Q: The target is a bacterial protein, a predicted metal-dependent protease of the PAD1/JAB1 superfamily, possibly one domain of a longer chain. Its sequence is: MHIPIALRQEILTHLDACLPQEGCGLLGGKEDRCERFLAIPNELHSPNGFRMDAQAQLQAFLQMEDLGLDLLAFFHSHPRGPQVPSATDVAEFAYPGVVSLICVPDNKNWIVRGFDIRSDQVMEISLIWEK
The binder is a nanobody of 124 residues, numbered straight along the chain. The starting design is: DVQLVESGGGLVHPGGSLRLSCAASGRTENIVAEGWFRQAPGKDREFVAAISWKGDSTYYADSVQGRFTISRDNDKNSVYLQMNSLKPEDTAVYYCAALHLVENDGSVELKLYWGRGTQVTVSS
How does it sit on the target?

A: In the model, it covers a helical face of the target and the loops and strands beside it. Every structure and every binding outcome discussed here comes from computation, not from a laboratory measurement, so whether any of these designs really binds is unknown.

The middle of the site is greasy: target Leu58, Phe61 and Leu62 on helices, with Leu71 and Phe74 on strands. Binder Leu99, Leu110 and Leu112, all in CDR3, lie against parts of this surface, helped by framework residues Phe37 and Trp114. Trp114 also hydrogen-bonds to target Glu65. At one edge, CDR2 residue Tyr59 hydrogen-bonds to target Glu43 and covers Asp53, Ala54 and Gln55. At another, CDR3 residues Leu101 and Val108 meet target Tyr95, and Val108 pairs backbone to backbone with target Pro96.

Q: Take a mutant with four mutations: aspartate in place of Glu34, arginine in place of Gly35, histidine in place of Tyr59 and arginine in place of Leu101. Is binding improved over the starting design, which is the first running best?

A: No, predicted binding declines, and the starting design stays the running best. Tyr59 gives up its hydrogen bond to target Glu43 and its broad contact, while His59 rests only on target Arg51. Arg35 gains a hydrogen bond to target Gln57, and Arg101 gains one to the backbone of Pro96 but sits near target Arg118, a like charge. The whole pose also shifts. Losing the tyrosine's contacts may contribute, but four mutations arrive together and none can be singled out.

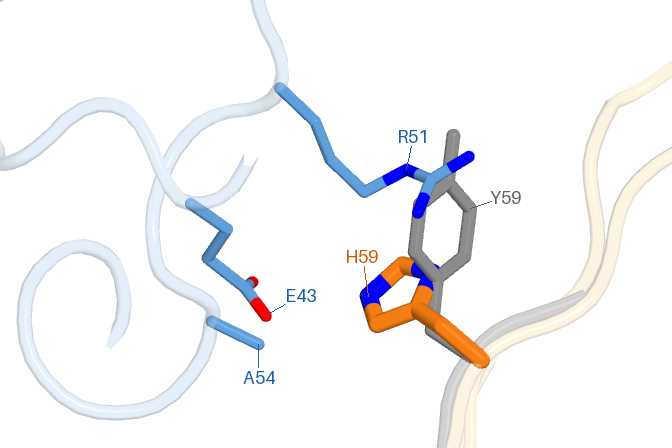
Histidine (orange) in place of Tyr59 (gray), with target residues Glu43, Arg51 and Ala54 in blue. Each close-up shows one of several predicted models, with close polar atoms joined by dashes; the description keeps to bonds found in a majority of the models.

Q: Next come serine in place of Gly55, isoleucine in place of Leu99 and arginine in place of Asn104. Is this mutant preferred over the running best?

A: Yes, it is predicted to bind better, and all three mutations are carried forward. Leu99 in CDR3 lies against target Gln57 and Phe61; Ile99 keeps both and adds Leu58. That suits a greasy patch, so it is a plausible contributor. Ser55 only grazes target Arg51, and Arg104 has no steady contact. The gain belongs to the set, since no mutation is tested alone.

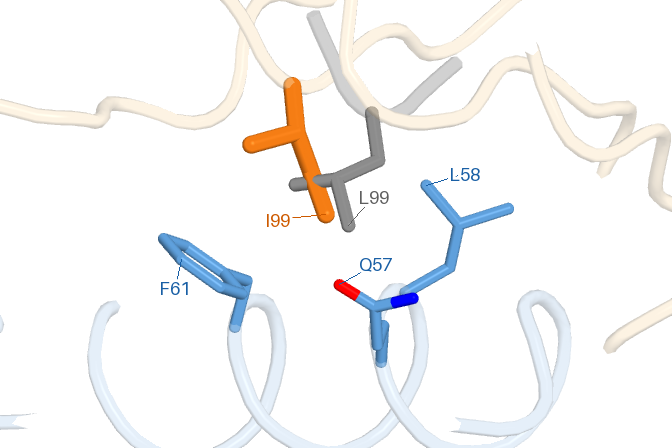
Isoleucine (orange) in place of Leu99 (gray), with target residues Gln57, Leu58 and Phe61.

Q: Consider leucine in place of Ala97, at the start of CDR3. Is this mutant predicted to be an improvement on the running best?

A: No, it is a large step backward in the prediction, and the running best is kept. Ala97 only brushes target Leu58, and Leu97 finds no steady contact at all. Elsewhere, Phe47 loses target Gln59 and Tyr59 loses its hydrogen bond to target Glu43. The likely reading is that the added bulk disturbs the fit around it rather than adding grip.

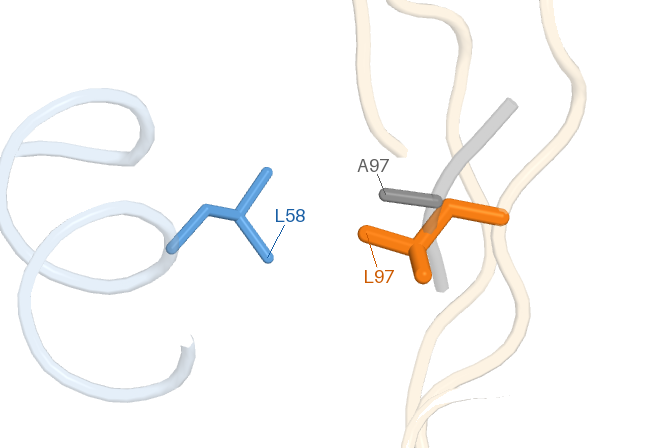
Leucine (orange) in place of Ala97 (gray), with target residue Leu58.

Q: Now leucine in place of Ser52, in CDR2. Does binding rise?

A: No, predicted binding falls sharply, so Ser52 stays. The small serine merely grazes target Ala54. Leu52 reaches more, resting on both Ala54 and Gln57, but the binder moves as a whole: Ala33 loses Ala54, and Phe37 loses Leu58 and Gln59. Perhaps leucine's size forces that shift, making the local gain a poor trade.

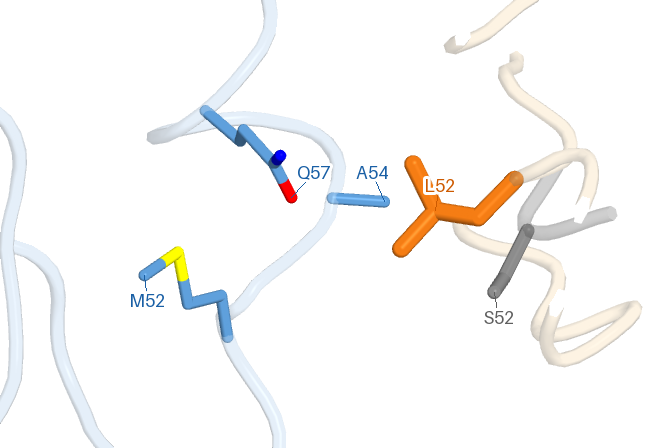
Leucine (orange) in place of Ser52 (gray), with target residues Met52, Ala54 and Gln57.

Q: What about tryptophan in place of Leu110, in CDR3? Does the mutant retain, exceed or fall short of the running best's binding?

A: It exceeds it in the prediction, and Trp110 is carried forward. Leu110 already lies among target Phe61, Leu71, Phe74 and Tyr95. Trp110 keeps most of that company, giving up Phe74 but adding Pro96 and a hydrogen bond to its backbone. A large aromatic side chain that can also hydrogen-bond suits a pocket edged by greasy and aromatic residues, which probably explains the gain.

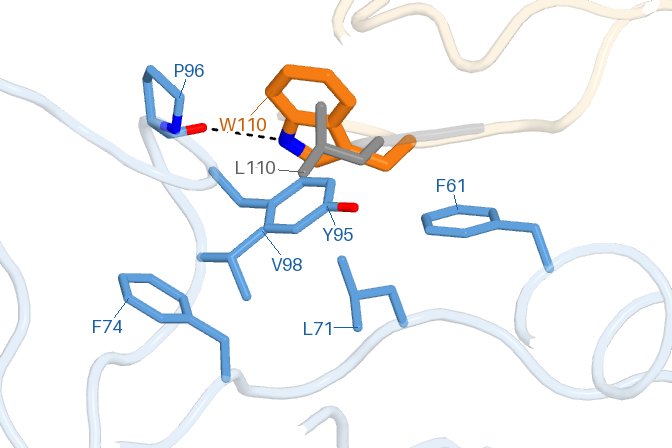
Tryptophan (orange) in place of Leu110 (gray), with target residues Phe61, Leu71, Phe74, Tyr95, Pro96 and Val98.

Q: Try isoleucine in place of Ala33, in CDR1. What is the impact on the bound state?

A: The bound state is predicted to be essentially unaltered, and the mutation is not carried forward. Ala33 touches target Ala54; Ile33 also reaches Gln57 and Leu58. Against that, Ala50 loses its contact with Ala54, and Ser55 loses Arg51. The larger greasy side chain gains locally, but the losses nearby may cancel it.

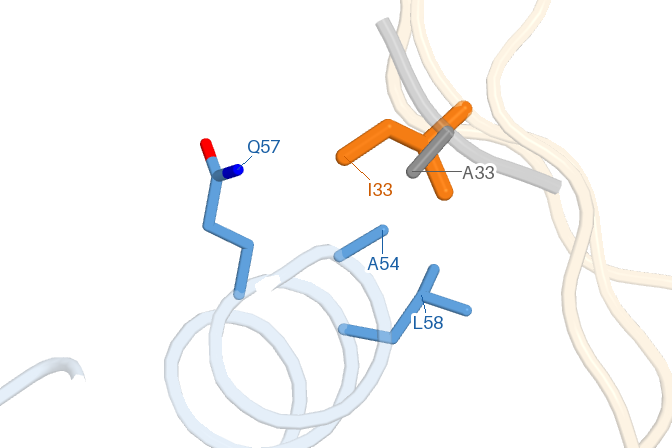
Isoleucine (orange) in place of Ala33 (gray), with target residues Ala54, Gln57 and Leu58.

Q: Here is a mutant with aspartate in place of Glu34, serine in place of Ala50, aspartate in place of Ser52 and glycine in place of Ser55. Is binding improved over the running best?

A: No, predicted binding declines severely, and the running best stands. The model settles on no dependable placement for this mutant, so its new contacts can't be read. What is at stake is clearer: Ala50 lies against target Ala54 and Gln55, Ser55 touches Arg51, and Glu34 and Ser52 make only slight contact. Swapping Ala50 for a more polar residue and putting a charge at 52 may both suit this close-packed area poorly, but the blame can't be divided.

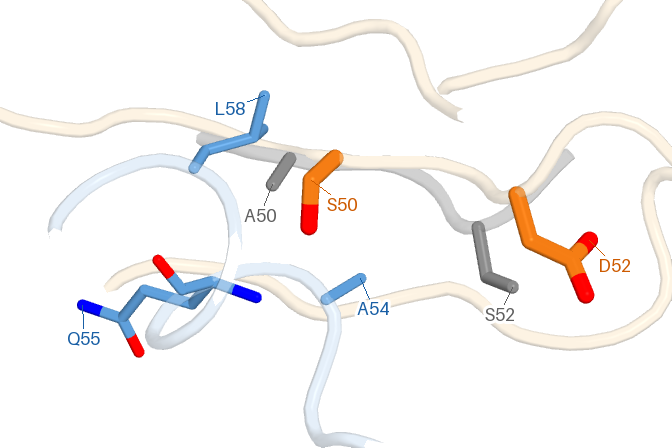
Serine in place of Ala50 and aspartate in place of Ser52 (new orange, old gray), with target residues Ala54, Gln55 and Leu58.

Q: Next: lysine in place of Val32, valine in place of Ser52, glycine in place of His100 and isoleucine in place of Val108. Is this mutant preferred for engaging the target?

A: No, the running best is predicted to bind far better and is kept. Again there is no trustworthy pose for the mutant. In the running best, Val32 skims target Gln57, Ala94 and Tyr95, Ser52 skims Ala54, Val108 skims Pro96, and His100 touches nothing steadily. Those contacts don't explain so large a drop, and the four mutations can't be separated.

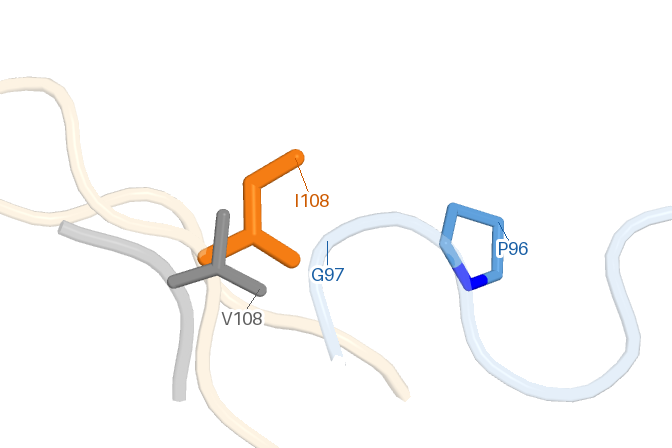
Isoleucine (orange) in place of Val108 (gray), with target residues Pro96 and Gly97.

Q: Another set: lysine in place of Val32, isoleucine in place of Ala33, valine in place of Glu34 and valine in place of Ser52. Is it predicted to be an improvement?

A: Yes, an improvement, and all four mutations are carried forward. Lys32 now hydrogen-bonds to the backbone of target Ala94 and lies along Tyr95, where valine only skimmed. Ile33 again spans Ala54, Gln57 and Leu58. Val34 and Val52 make the same faint contacts as the residues they replace. The new polar contact from Lys32 is a reasonable suspect for the gain, but the set is not taken apart. Lysine at 32 and valine at 52 are clearly tolerated here, although both were also in the preceding mutant that failed.

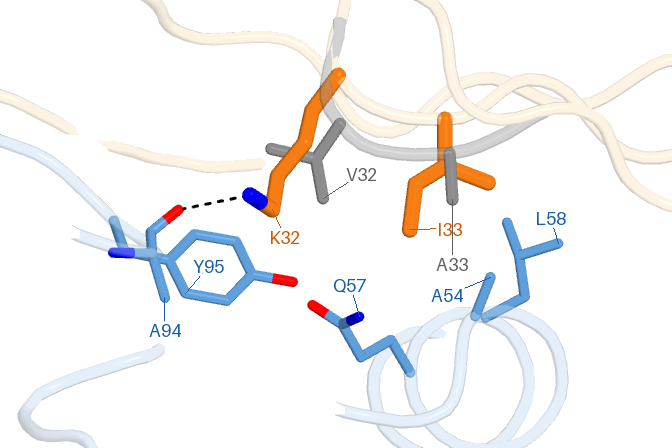
Isoleucine in place of Ala33 and lysine in place of Val32 (new orange, old gray), with target residues Ala54, Gln57, Leu58, Ala94 and Tyr95.

Q: Consider leucine in place of Glu103, in CDR3. Does binding rise?

A: No, it stays flat in the prediction, and Glu103 is kept. Neither the charged glutamate nor the greasy leucine has a steady contact with the target. A residue facing away from the interface would be expected to matter little, and that fits.

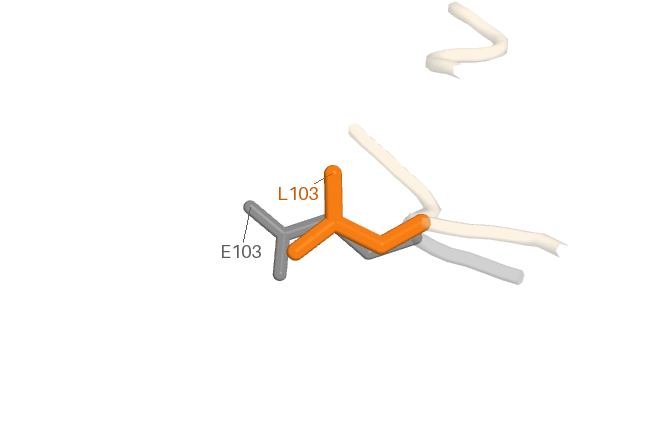
Leucine (orange) in place of Glu103 (gray), with no target residue close enough to be drawn.

Q: Now arginine in place of Ser57, in CDR2. Does the mutant retain, exceed or fall short of the running best's binding?

A: It exceeds it in the prediction, and Arg57 is carried forward. Ser57 touches nothing steadily, whereas Arg57 forms a salt bridge with target Glu43. It also lies against target Arg51, a like charge that is probably a cost. The opposite charge on Glu43 likely outweighs it. Lys32 now hydrogen-bonds to Tyr95 instead of the Ala94 backbone, and Trp110 loses its hydrogen bond to Pro96.

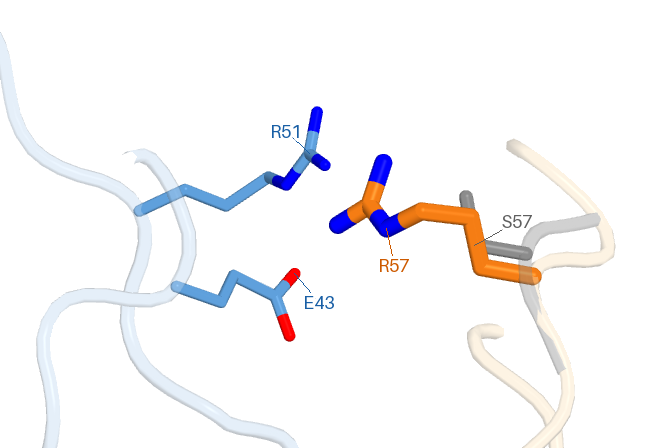
Arginine (orange) in place of Ser57 (gray), with target residues Glu43 and Arg51.

Q: What about tyrosine in place of Lys111, in CDR3? What is the impact on the bound state?

A: The bound state is predicted to be strongly destabilised, so Lys111 stays. Lys111 forms a salt bridge with target Asp70. Tyr111 carries no positive charge to replace it and makes no steady contact, and the binder adopts a different pose. Losing that charge pairing is the likeliest reason.

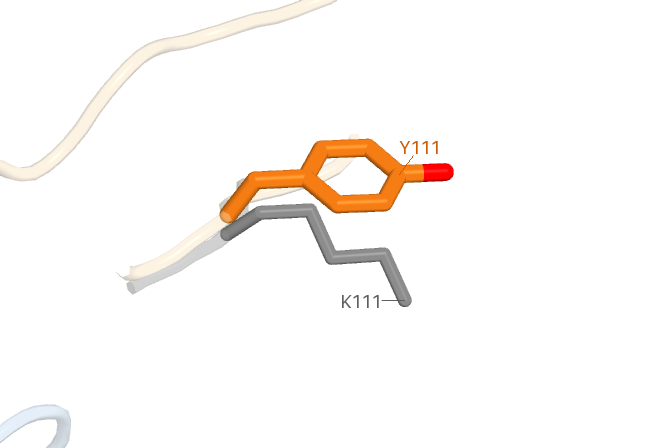
Tyrosine (orange) in place of Lys111 (gray), with no target residue close enough to be drawn.

Q: Here is a mutant with isoleucine in place of Gly35, lysine in place of Arg57, phenylalanine in place of Tyr59 and glycine in place of Val108. Is binding improved?

A: No, predicted binding declines severely, and the running best is kept. The mutant has no reliable pose. Phe59 lacks the hydroxyl through which tyrosine can hydrogen-bond to target Glu43, and Gly108 lacks the side chain that lies against Tyr95 and Pro96. Either loss could hurt. Lys57 keeps the positive charge, so it is a less obvious culprit, but nothing here isolates any of the four.

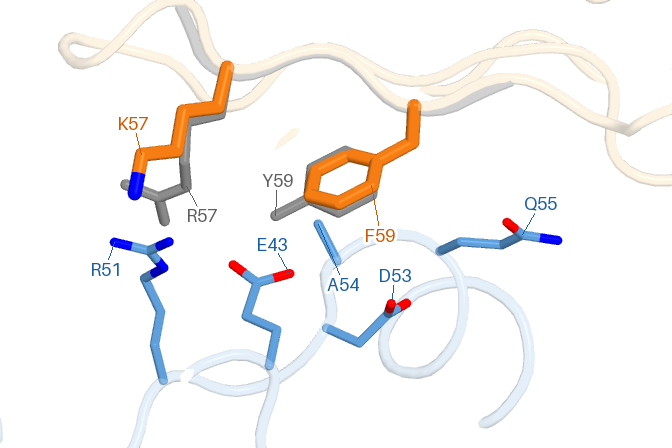
Phenylalanine in place of Tyr59 and lysine in place of Arg57 (new orange, old gray), with target residues Glu43, Arg51, Asp53, Ala54 and Gln55.

Q: And valine in place of Gly35, arginine in place of Tyr59, methionine in place of Ile99 and phenylalanine in place of Gly106? Is this mutant preferred?

A: No, the running best is predicted to bind far better and remains in place. Once more the mutant's pose can't be trusted. The mutations touch several working positions: Tyr59 with its hydrogen bond to target Glu43, Ile99 against Gln57, Leu58 and Phe61, and Gly106, whose backbone hydrogen-bonds to Arg118. Putting a bulky ring at Gly106 may disturb that last contact, but the cause stays shared.

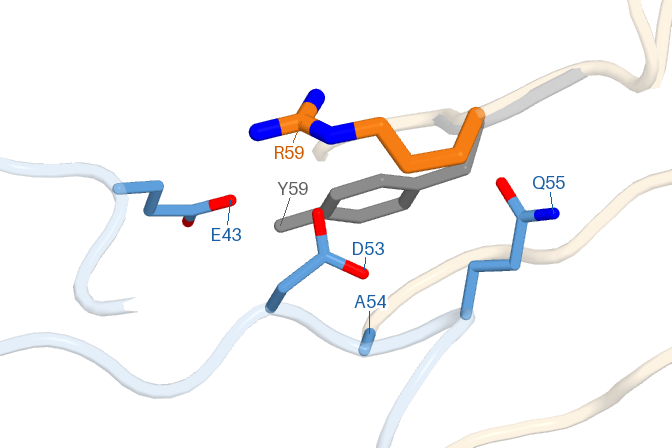
Arginine (orange) in place of Tyr59 (gray), with target residues Glu43, Asp53, Ala54 and Gln55.

Q: Take tyrosine in place of Leu101, in CDR3. Is this mutant predicted to be an improvement?

A: No, roughly equal, and Leu101 is kept. Leu101 lies against target Tyr95; Tyr101 makes no steady contact. Val108 also loses Tyr95 and its backbone pairing with Pro96, though it gains Gly97, and Lys32 returns to the Ala94 backbone. The level result suggests that Leu101's contact is not essential.

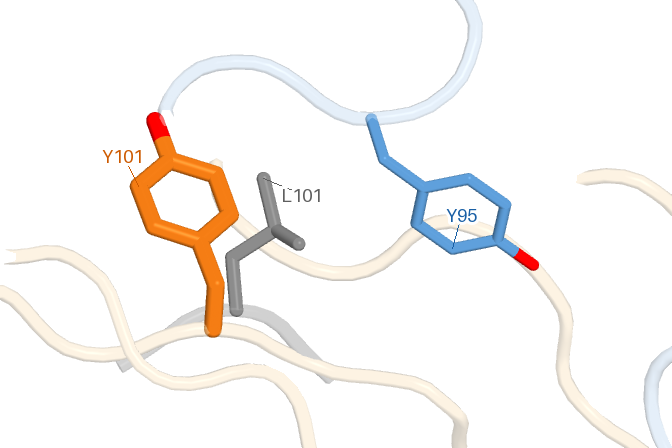
Tyrosine (orange) in place of Leu101 (gray), with target residue Tyr95.

Q: Next: phenylalanine in place of Lys32, leucine in place of Ile33, asparagine in place of Tyr59 and methionine in place of Ser107. Does binding rise?

A: No, it falls in the prediction, and the running best stands. Phe32 lies against target Tyr95 but loses lysine's hydrogen bond to it. Leu33 keeps all of Ile33's contacts. Asn59 hydrogen-bonds to the Ala54 backbone but gives up Glu43 and the wide surface that tyrosine covers. That loss of contact is a plausible part of the decline, not a proven one.

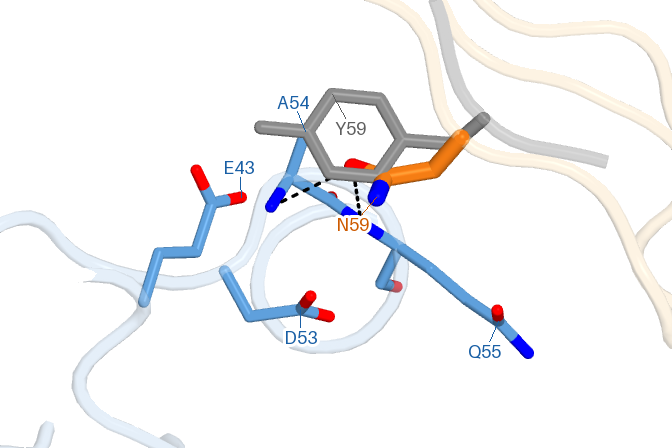
Asparagine (orange) in place of Tyr59 (gray), with target residues Glu43, Asp53, Ala54 and Gln55.

Q: Finally for CDR1, valine in place of Ile33. Does the mutant retain, exceed or fall short of the running best's binding?

A: It falls far short in the prediction, and Ile33 stays. Val33 still touches target Ala54 and Leu58 but no longer reaches Gln57, as might be expected of a shorter side chain. That small loss doesn't explain so large a drop, especially as alanine and isoleucine come out level here in an earlier background.

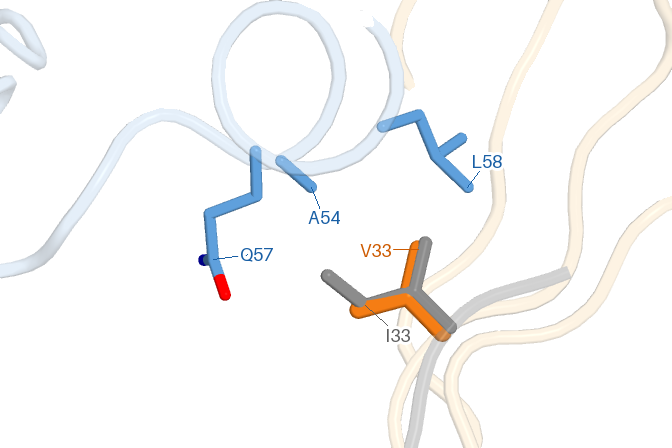
Valine (orange) in place of Ile33 (gray), with target residues Ala54, Gln57 and Leu58.

Q: Which design is the overall best, then?

A: It is the mutant that gains Arg57, predicted to bind far better than the starting design. It carries Lys32, Ile33, Val34, Val52, Ser55, Arg57, Ile99, Arg104 and Trp110. Its sequence is: DVQLVESGGGLVHPGGSLRLSCAASGRTENIKIVGWFRQAPGKDREFVAAIVWKSDRTYYADSVQGRFTISRDNDKNSVYLQMNSLKPEDTAVYYCAAIHLVERDGSVEWKLYWGRGTQVTVSS

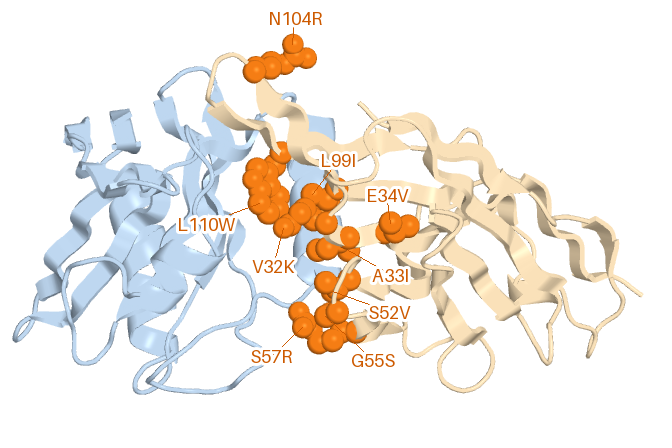
The whole final complex, with the target pale blue, the binder pale orange and the side chains that differ from the start shown as orange spheres.

Q: What does this target want from a binder?

A: The predictions favor a greasy, partly aromatic centre with charges matched at its edges. At 110, tryptophan is favored over leucine against target Phe61, Leu71 and Tyr95. At 99, isoleucine suits Gln57, Leu58 and Phe61, though its benefit is never isolated. At 33, isoleucine is the safe choice in the final background, where valine alone is costly for reasons the contacts don't settle.

At the edges, a positive charge at 57 answers target Glu43, and Lys111 answers Asp70; both are supported by single mutations. Lys32 offers a polar contact near Ala94 and Tyr95, but its gain comes within a set. Tyr59 looks worth keeping for Glu43 and its neighbours: every mutant that replaces it is predicted to be worse, though always alongside other mutations.

The predictions advise against leucine at 97 and at 52, though valine at 52 is tolerated within a winning set. They also urge caution at Gly35, Gly106 and Val108, where changes appear only in losing combinations. Positions 101 and 103 look more forgiving, since tyrosine at 101 and leucine at 103 each leave predicted binding about level. The broader lesson is that an extra contact helps only if the rest of the interface stays in place.